The target was an HMA2 domain-containing protein from Treponema sp.

Target sequence: MNISSFFPGRIRIRDEVLKDAEISGALRAAIESHEAIKNIDHNLRTGSVLIEYYVSKLPVEKLLTFQKELMELQQLCEHYNGKDKSAILKKIGELKEKLAL

Starting antibody Fv, numbered sequentially along each chain: VH: DVQLQESGPSLVKPSQTLSLTCSVTGDSIEDGDWSWIRKFPGNRLEYMGYVTDSGSTEYNPSLKSRISITRDTSKNQYYLDLNSVTTEDTATYYCANGSLDYWGQGTLVTVSA VL: DIVLTQSPATLSVTPGNSVSLSCRASQSGYSLLHWYQQKSHESPRLLIKAISTRASGIPSRFSGSGSGTDFTLSINSVETEDFGMYFCQQTGTDNVTFGGGTKLEIK

The predicted pose of the binder on its target:
């Protein structure tokens, strides 16, 4: 997963794997429940997820946790061949659990 | 891979509008956010602002009264207009993507009578 | 705005020695810090993102660390291609801001 925009309160990530509606939908579901999230937009054509958030509700230590999890997810996505989503979906589920804390 | 290239005049007179173009290749600007940054003599960098995928903008407050960033998705270009320039606006101007990991080569703009 | 103060302004080093460049933020808690290199007549190049993650293609002699308000770029065994300007940059607060830079030059 590649960060294509990174501004205060606004992150865009982009990856070919996010053109898959099941993976993209799982990522939205993992993130949208967090109280800091203002808005999430998908673009399945480009494999893009835009995340708008309230800066005051997302301290740097939580951002670093997300970065670590996103890097691990990126490694899984680099080897994705279009067939085995299970590891990717499991990792997205782990991200959801870490967000809830 | 994404490539960005600045173009425009290298010399602008005081009180005029500085207008620059960024041409983007290797990706569509429709699904991204696109930045302008400048570097003054003496190596000080200033983030100027960005235009979003919806065409909305966010500007550095110090420039808000004079700056306009726009885009033309049919040309895959986005633009900087800086009004009422002074010699203090002399700088190298860069376009860059929203995460600031792809930059143009930069263009020196001198503001002089 | 978050003010980023880089020190020293100039750092002279003999190739093969190691150096540390400092970036201090005026506030803590919400900013992610990035490091850029800029050589003469080139565009800035992303080295380190989000405090400690090397960007793609960056040699392992570059590392980033820090927390709170104090951040460090370390270069182990400086090579001749490493001379130039180094900037820190923050995101994750109200504004995007850059530090004033450190010039790394040959001793």
């Amino acid at each position: 997963m590649n960060i294509s925009s990174f501004f205060p309160g606004r992150i865009r990530i982009r990856d070919e794997v996010l053109k898959d509606a099941e993976i993209s939908g799982a990522l939205r579901a993992a993130i949208e429940s967090h109280e800091a999230i203002k808005n999430i937009d998908h673009n399945l054509r480009t494999g893009s997820v835009l995340i708008e958030y309230y800066v005051s509700k997302l301290p740097v230590e939580k951002l670093l946790t997300f970065q670590k999890e996103l890097m691990e997810l990126q490694q899984l996505c680099e080897h994705y061949n279009g067939k085995d989503k299970s590891a990717i979906l499991k990792k997205i589920g782990e991200l959801k659990e870490k967000l809830a804390l | 891979d994404v490539q960005l290239q600045e173009s425009g005049p290298s010399l602008v007179k005081p009180s005029q509008t500085l207008s620059l173009t960024c041409s983007v290749t290797g990706d569509s600007i429709e699904d991204g956010d696109w930045s302008w940054i400048r570097k003054f003599p003496g190596n000080r960098l200033e983030y100027m602002g960005y235009v979003t995928d919806s065409g909305s903008t966010e500007y550095n407050p110090s420039l808000k009264s004079r700056i306009s960033i726009t885009r033309d998705t049919s040309k895959n270009q986005y633009y900087l207009d800086l009004n009422s320039v002074t010699t203090e606006d002399t700088a190298t101007y860069y376009c860059a993507n929203g995460s600031l990991d792809y930059w143009g080569q930069g263009t020196l703009v001198t503001v002089s009578a | 705005d978050i003010v980023l103060t880089q020190s020293p302004a100039t750092l002279s080093v003999t190739p093969g020695n190691s150096v540390s460049l400092s970036c201090r933020a005026s506030q803590s808690g919400y900013s992610l810090l990035h490091w850029y290199q800029q050589k003469s007549h080139e565009s800035p190049r992303l080295l380190i993102k989000a405090i400690s993650t090397r960007a793609s293609g960056i040699p392992s002699r570059f590392s980033g660390s820090g927390s709170g308000t104090d951040f460090t770029l370390s270069i182990n065994s400086v090579e001749t291609e490493d001379f130039g300007m180094y900037f820190c940059q923050q995101t994750g607060t109200d504004n995007v801001t850059f530090g004033g830079g450190t010039k790394l030059e040959i001793k």

All structures and outcomes here came from computed predictions of the interface, and no affinity was measured.

The first candidate changed VH aspartate 33 to leucine, VH threonine 52 to asparagine and VL glycine 92 to leucine. It ranked far worse than the starting design, which remained the baseline. VH Asp33 had formed salt bridges with target Arg10 and Arg12 and hydrogen-bonded to target Ser5, while VH Thr52 lay against that same Arg10. VL Gly92 had only grazed the target. Leucine can supply neither charge nor side-chain hydrogen bonds, making the lost aspartate a plausible cause, but the candidate had no reliable placement to inspect.

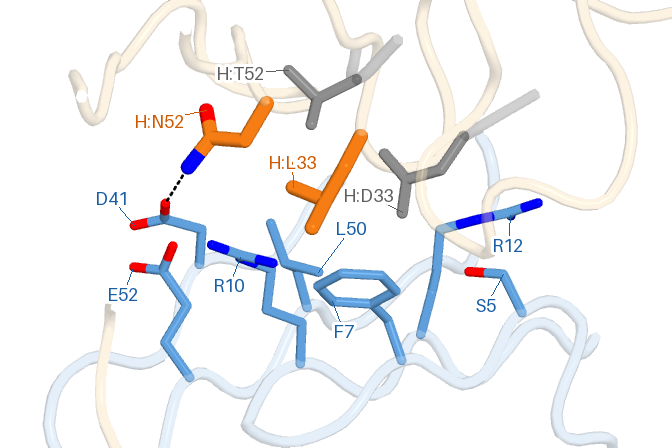
VH aspartate 33 to leucine and threonine 52 to asparagine near target Ser5, Arg10 and Arg12, with old side chains gray, new ones orange and target residues blue. Only one of the repeated predictions is pictured each time, with dashes for its possible hydrogen bonds; the text goes by what most predictions agree on, which may be fewer bonds.

The next candidate combined VH threonine 52 to aspartate, VL glycine 29 to leucine and VL tyrosine 30 to arginine. The modelled interaction became far weaker, and its geometry was uncertain. VL Gly29 had made a backbone hydrogen bond with target Val60, and VL Tyr30 had rested on target Val55, Ser56, Leu58 and Pro59. A charged arginine may have suited that largely nonpolar patch poorly. Any attraction between VH Asp52 and target Arg10 was not enough to rescue the combination.

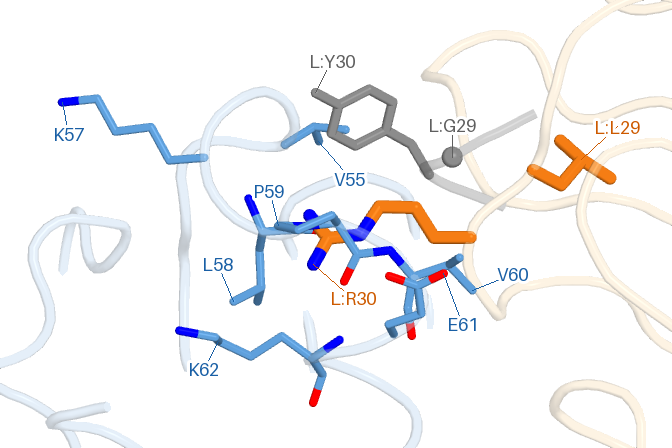
VL tyrosine 30 to arginine and glycine 29 to leucine, overlaid on the earlier pose beside target Val55, Leu58, Pro59 and Val60.

Changing VH glycine 32 to aspartate and VL threonine 91 to asparagine gave a candidate that ranked better and became the baseline. Where the glycine had scarcely reached target Arg12, VH Asp32 formed salt bridges with target Arg12 and Arg14 and a hydrogen bond with target Ser4. Its neighbor VH Asp31 traded Arg12 for target Arg45 and lost hydrogen bonds to target Thr46 and Ser48. VL Asn91 kept the threonine's contact with target Phe6 and added a hydrogen bond to its backbone. Both mutations offered sensible polar pairings, so neither could take sole credit.

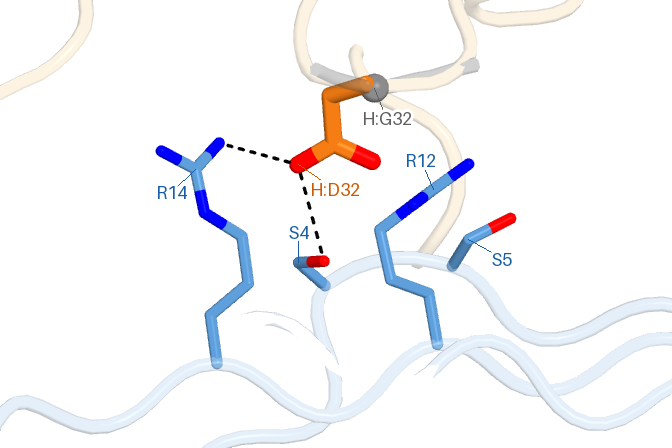
VH glycine 32 to aspartate, with target Ser4, Arg12 and Arg14.

VH glycine 98 to asparagine came next, together with VH serine 99 to asparagine. This candidate ranked far worse and could not be positioned with confidence. The original CDR-H3 residues had run along a target strand, VH Gly98 hydrogen-bonding backbone to backbone with target Phe6, and VH Ser99 bonding to the backbone of target Ile3 and Ser4. Such pairing needs a close approach, which larger side chains may have obstructed.

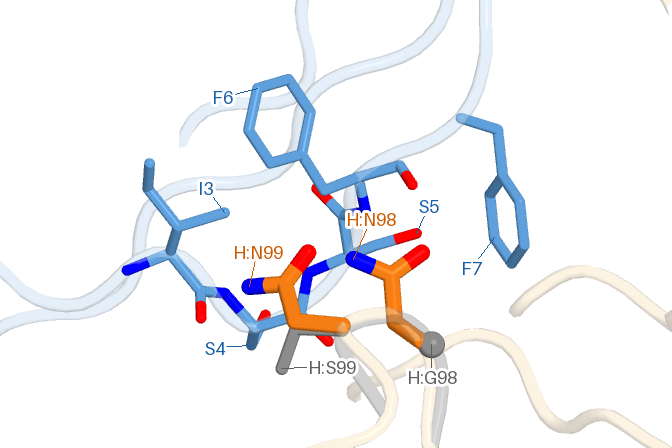
VH glycine 98 and serine 99, each to asparagine, superimposed on the earlier pose along target Ile3 to Phe7.

With VL isoleucine 51 to valine and VL asparagine 95 to threonine, the ranking was essentially unchanged, and neither mutation was kept. Valine, shorter but still branched and hydrophobic, preserved the contact with target Leu64. VL position 95 went from no stable contact to a faint one with target Pro8.

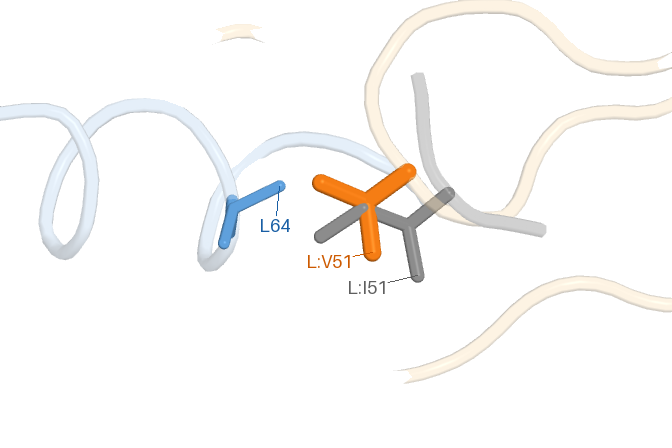
VL isoleucine 51 to valine beside target Leu64.

Another candidate carried VH leucine 100 to phenylalanine, VL serine 31 to glycine and VL threonine 93 to glutamate. The modelled interaction grew stronger, and all three mutations entered the baseline. VH Leu100 had lacked a lasting target contact, whereas the phenylalanine packed against target Phe7, a reasonable pairing of aromatic rings. VL Gly31 and Glu93 stayed peripheral, lightly touching target Val60 and Leu63, and target Pro8 and Val55, respectively. Nearby, VL Leu32 exchanged Val60 for Leu63. The new aromatic contact was the most visible explanation, though it was not tested alone.

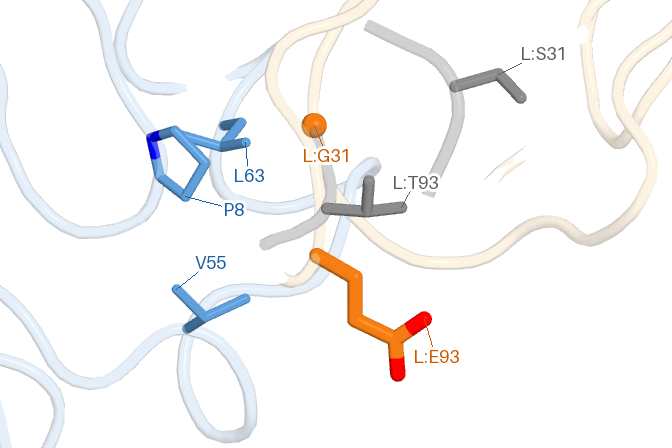
VL threonine 93 to glutamate and serine 31 to glycine, with target Pro8, Val55 and Leu63.

VH tyrosine 50 to tryptophan, VH glycine 98 to arginine and VL glycine 29 to serine were then combined. The candidate fell far below the baseline, with no dependable binding arrangement. VH Tyr50 had packed against target Phe7 and Arg10, and both glycines had hydrogen-bonded to the target's backbone. Every mutation added bulk at an existing contact, and arginine also brought positive charge toward an arginine-rich surface, so crowding or repulsion could have been responsible.

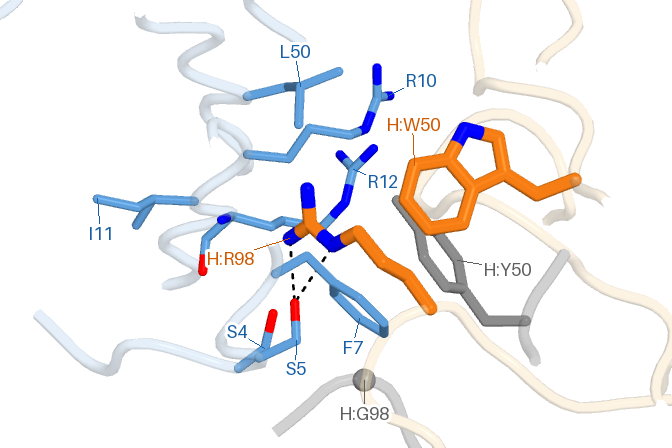
VH glycine 98 to arginine and tyrosine 50 to tryptophan, with target Ser4, Ser5, Phe7, Arg10 and Arg12.

The following candidate paired VH aspartate 33 to glutamine with VL isoleucine 51 to leucine. It ranked far worse, and the prediction settled on no trustworthy pose. Glutamine can hydrogen-bond but cannot replace the salt bridges to target Arg10 and Arg12. VL Ile51, which contacted target Leu64, had already tolerated valine. Together with the earlier leucine at VH position 33, this suggested that the negative charge there mattered.

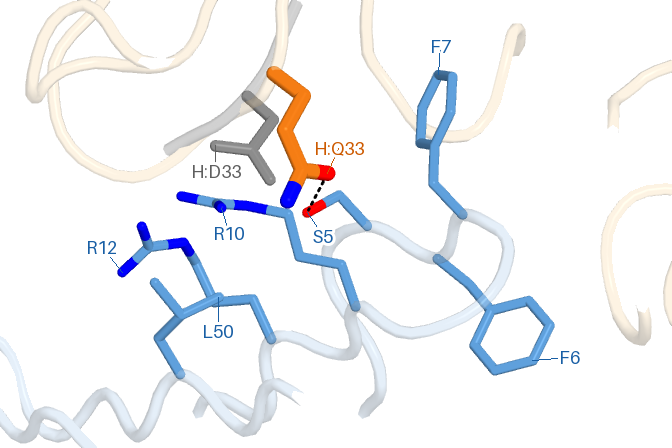
VH aspartate 33 to glutamine among target Ser5, Arg10 and Arg12.

Mutating VH phenylalanine 100 to tyrosine and VL glutamate 93 to glutamine left the modelled interaction about as strong as before, and the baseline stood. The tyrosine only brushed target Phe7, while the glutamine made fuller contact with target Val55. VL Tyr30 slipped off target Val55 and Ser56, VL Gly29 lost its backbone bond, and VL Asn91 regained a bond to the backbone of target Phe6 that the baseline had lost. These shifts may have offset one another, and the charge at VL position 93 appeared dispensable.

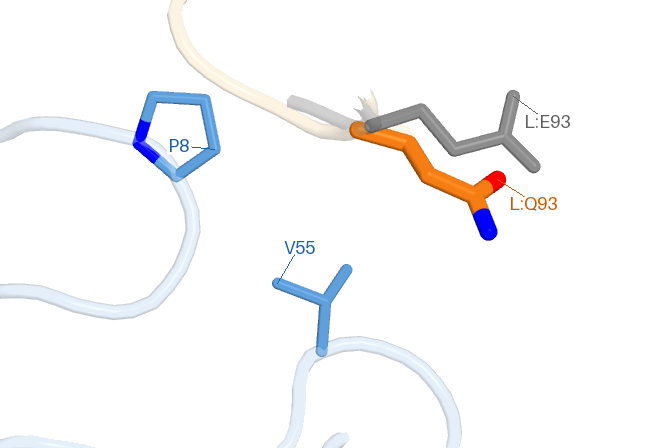
VL glutamate 93 to glutamine near target Pro8 and Val55.

A candidate with VH serine 35 to proline and VL leucine 32 to phenylalanine ranked level with the baseline and was not adopted. The proline packed against target Phe7, which the serine had hardly reached. VL Phe32 retained target Phe6 and Leu63 but gave up Leu64, so the larger hydrophobic side chain seemed to fit without evident benefit. VL Ser52 gained a hydrogen bond to target Gln67, while VL Gly29 again lost its bond to target Val60, which was apparently not essential.

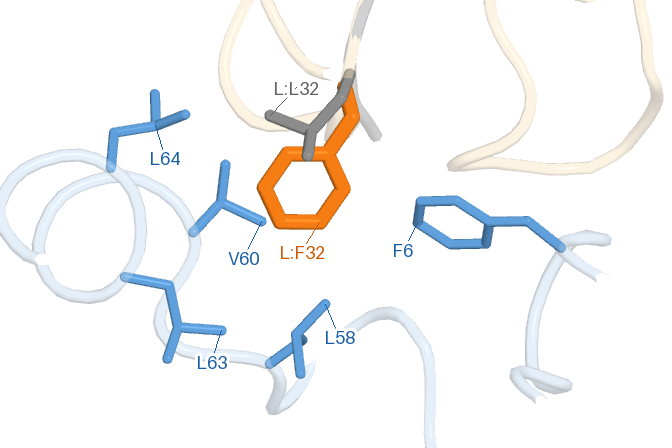
VL leucine 32 to phenylalanine, with target Phe6, Leu63 and Leu64.

Next, VH serine 99 to histidine accompanied VL glycine 92 to tyrosine. The modelled interaction weakened greatly. The histidine contacted target Phe6 and Arg12, hydrogen-bonding to the latter's backbone, but the serine's bonds to target Ile3 and Ser4 disappeared. VH Asp32 also lost target Ser4 and Arg14, and VH Asp33 lost its hydrogen bond to target Ser5. Since VL Tyr92 merely skimmed target Pro8, the likelier cause was a bulky VH residue 99 disturbing the polar network along the strand.

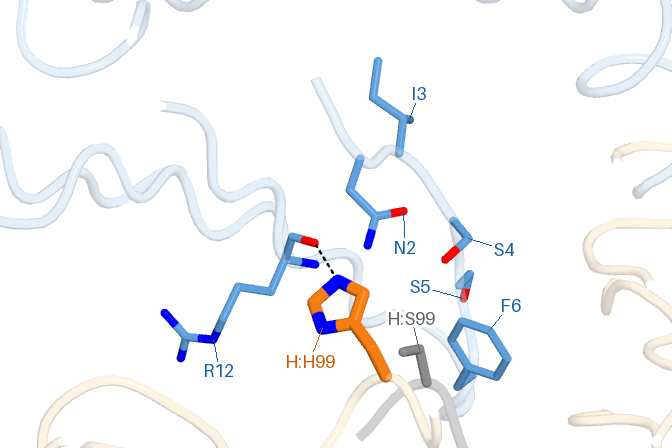
VH serine 99 to histidine, with target Ile3, Ser4, Phe6 and Arg12.

VH aspartate 53 to tyrosine, VH glycine 98 to threonine and VL tyrosine 30 to methionine together produced a far worse ranking. No convincing complex emerged. The mutations removed the salt bridges from VH Asp53 to target Arg10 and Arg12, put a branched side chain beside target Ser4 and Phe6, and took away the ring lying on target Val55, Ser56 and Pro59. Any could have hurt, although the result again fitted a need for glycine at VH position 98.

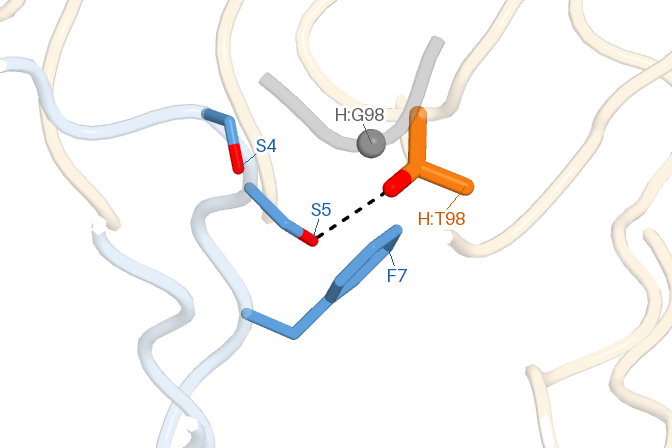
VH glycine 98 to threonine beside target Ser4, Ser5 and Phe7.

The next pairing, VH aspartate 32 to methionine and VL leucine 32 to proline, made the modelled interaction much weaker. Methionine still lay against target Ser4 and Arg14, but without the aspartate's hydrogen bond or salt bridges. VH Asp31 swung back from target Arg45 to Arg12. VL Pro32 kept the leucine's contacts with target Phe6, Leu63 and Leu64. The lost charge was therefore the more apparent explanation, though proline may also have strained CDR-L1.

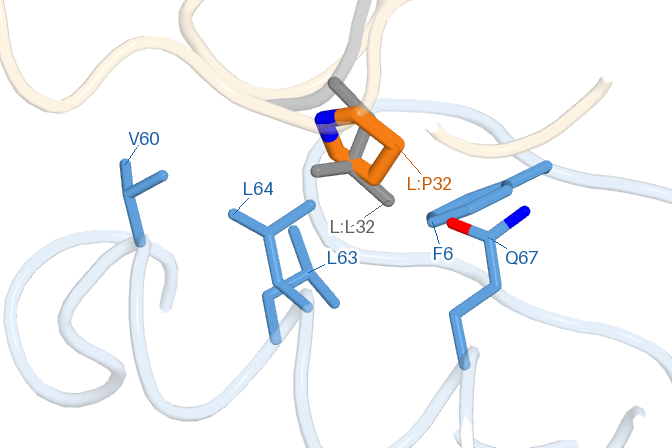
VL leucine 32 to proline, with target Phe6, Leu63 and Leu64.

A further candidate introduced VH aspartate 31 to isoleucine, VH serine 99 to lysine and VL asparagine 95 to arginine. It ranked far behind the baseline, and its position on the target was unresolved. VH Asp31 had paired with target Arg45, VH Ser99 had bonded to target Ile3 and Ser4, and VL Asn95 had been marginal. Removing an acid and adding two bases probably suited this positively charged face badly, and lysine may have crowded the strand.

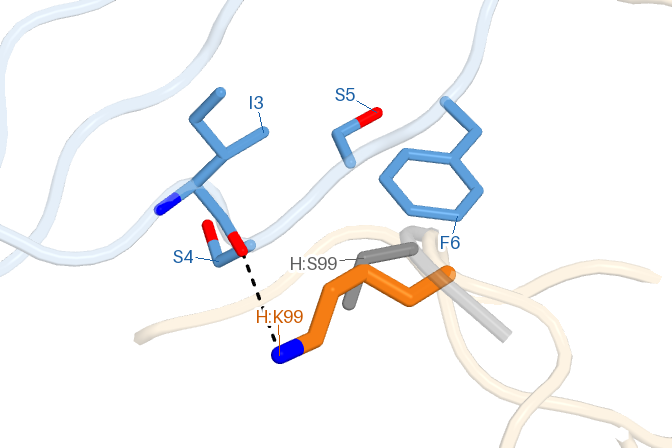
VH serine 99 to lysine along target Ile3 to Phe6.

VH tyrosine 50 to proline was then tested with VL asparagine 91 to aspartate. The ranking was far worse. Proline kept contact with target Phe7 but lost target Arg10, and VH Phe100 also came away from Phe7. VL Asp91 still packed against target Phe6, placing a charge beside a nonpolar ring. Either the lost tyrosine packing or the cost of shielding that charge from water could have explained the result.

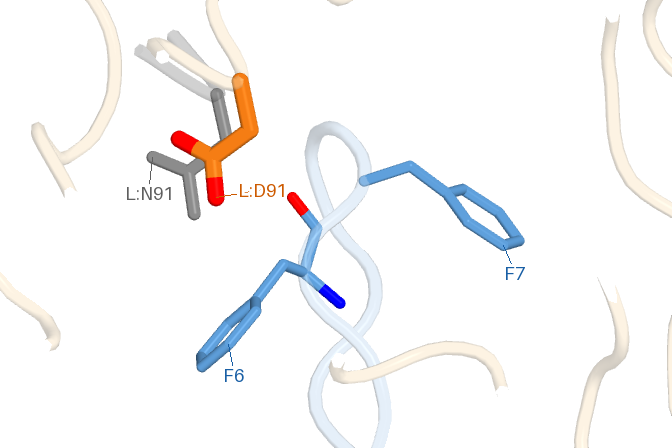
VL asparagine 91 to aspartate beside target Phe6 and Phe7.

The best design overall was the baseline established by the sixth candidate. It carried VH glycine 32 to aspartate, VH leucine 100 to phenylalanine, VL serine 31 to glycine, VL threonine 91 to asparagine and VL threonine 93 to glutamate. It ranked far better than the start, with a confidently predicted interface.

Final sequence: VH: DVQLQESGPSLVKPSQTLSLTCSVTGDSIEDDDWSWIRKFPGNRLEYMGYVTDSGSTEYNPSLKSRISITRDTSKNQYYLDLNSVTTEDTATYYCANGSFDYWGQGTLVTVSA VL: DIVLTQSPATLSVTPGNSVSLSCRASQSGYGLLHWYQQKSHESPRLLIKAISTRASGIPSRFSGSGSGTDFTLSINSVETEDFGMYFCQQNGEDNVTFGGGTKLEIK

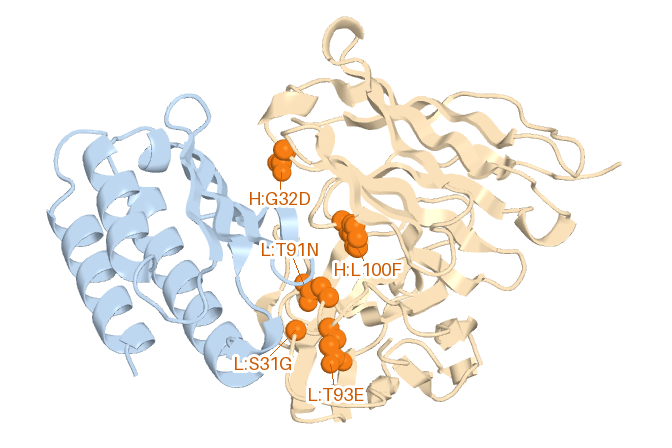
The final complex, with the target pale blue, the binder pale orange and the side chains that differ from the start as orange spheres.

Because mutations always came in groups, the preferences at individual positions remained inferences. The predictions favored acidic side chains facing target Arg10, Arg12, Arg14 and Arg45, supplied by aspartates at VH positions 27, 31, 32, 33 and 53. They favored small residues, VH Gly98 and Ser99, where the binder paired with the backbone of target Ile3 to Phe6.

Around target Phe7, they favored aromatic packing from VH Tyr47, Tyr50 and Phe100. Target Phe6 and the neighboring surface from Val55 to Leu64 suited hydrophobic or neutral partners, namely VL Tyr30, Leu32, His34, Ile51 and Asn91, with room for valine at VL 51 or phenylalanine at VL 32. The changes to avoid, by these predictions, were removing the VH aspartates, enlarging VH 98 or 99, replacing VH Tyr50, and putting charge against the target's nonpolar patches.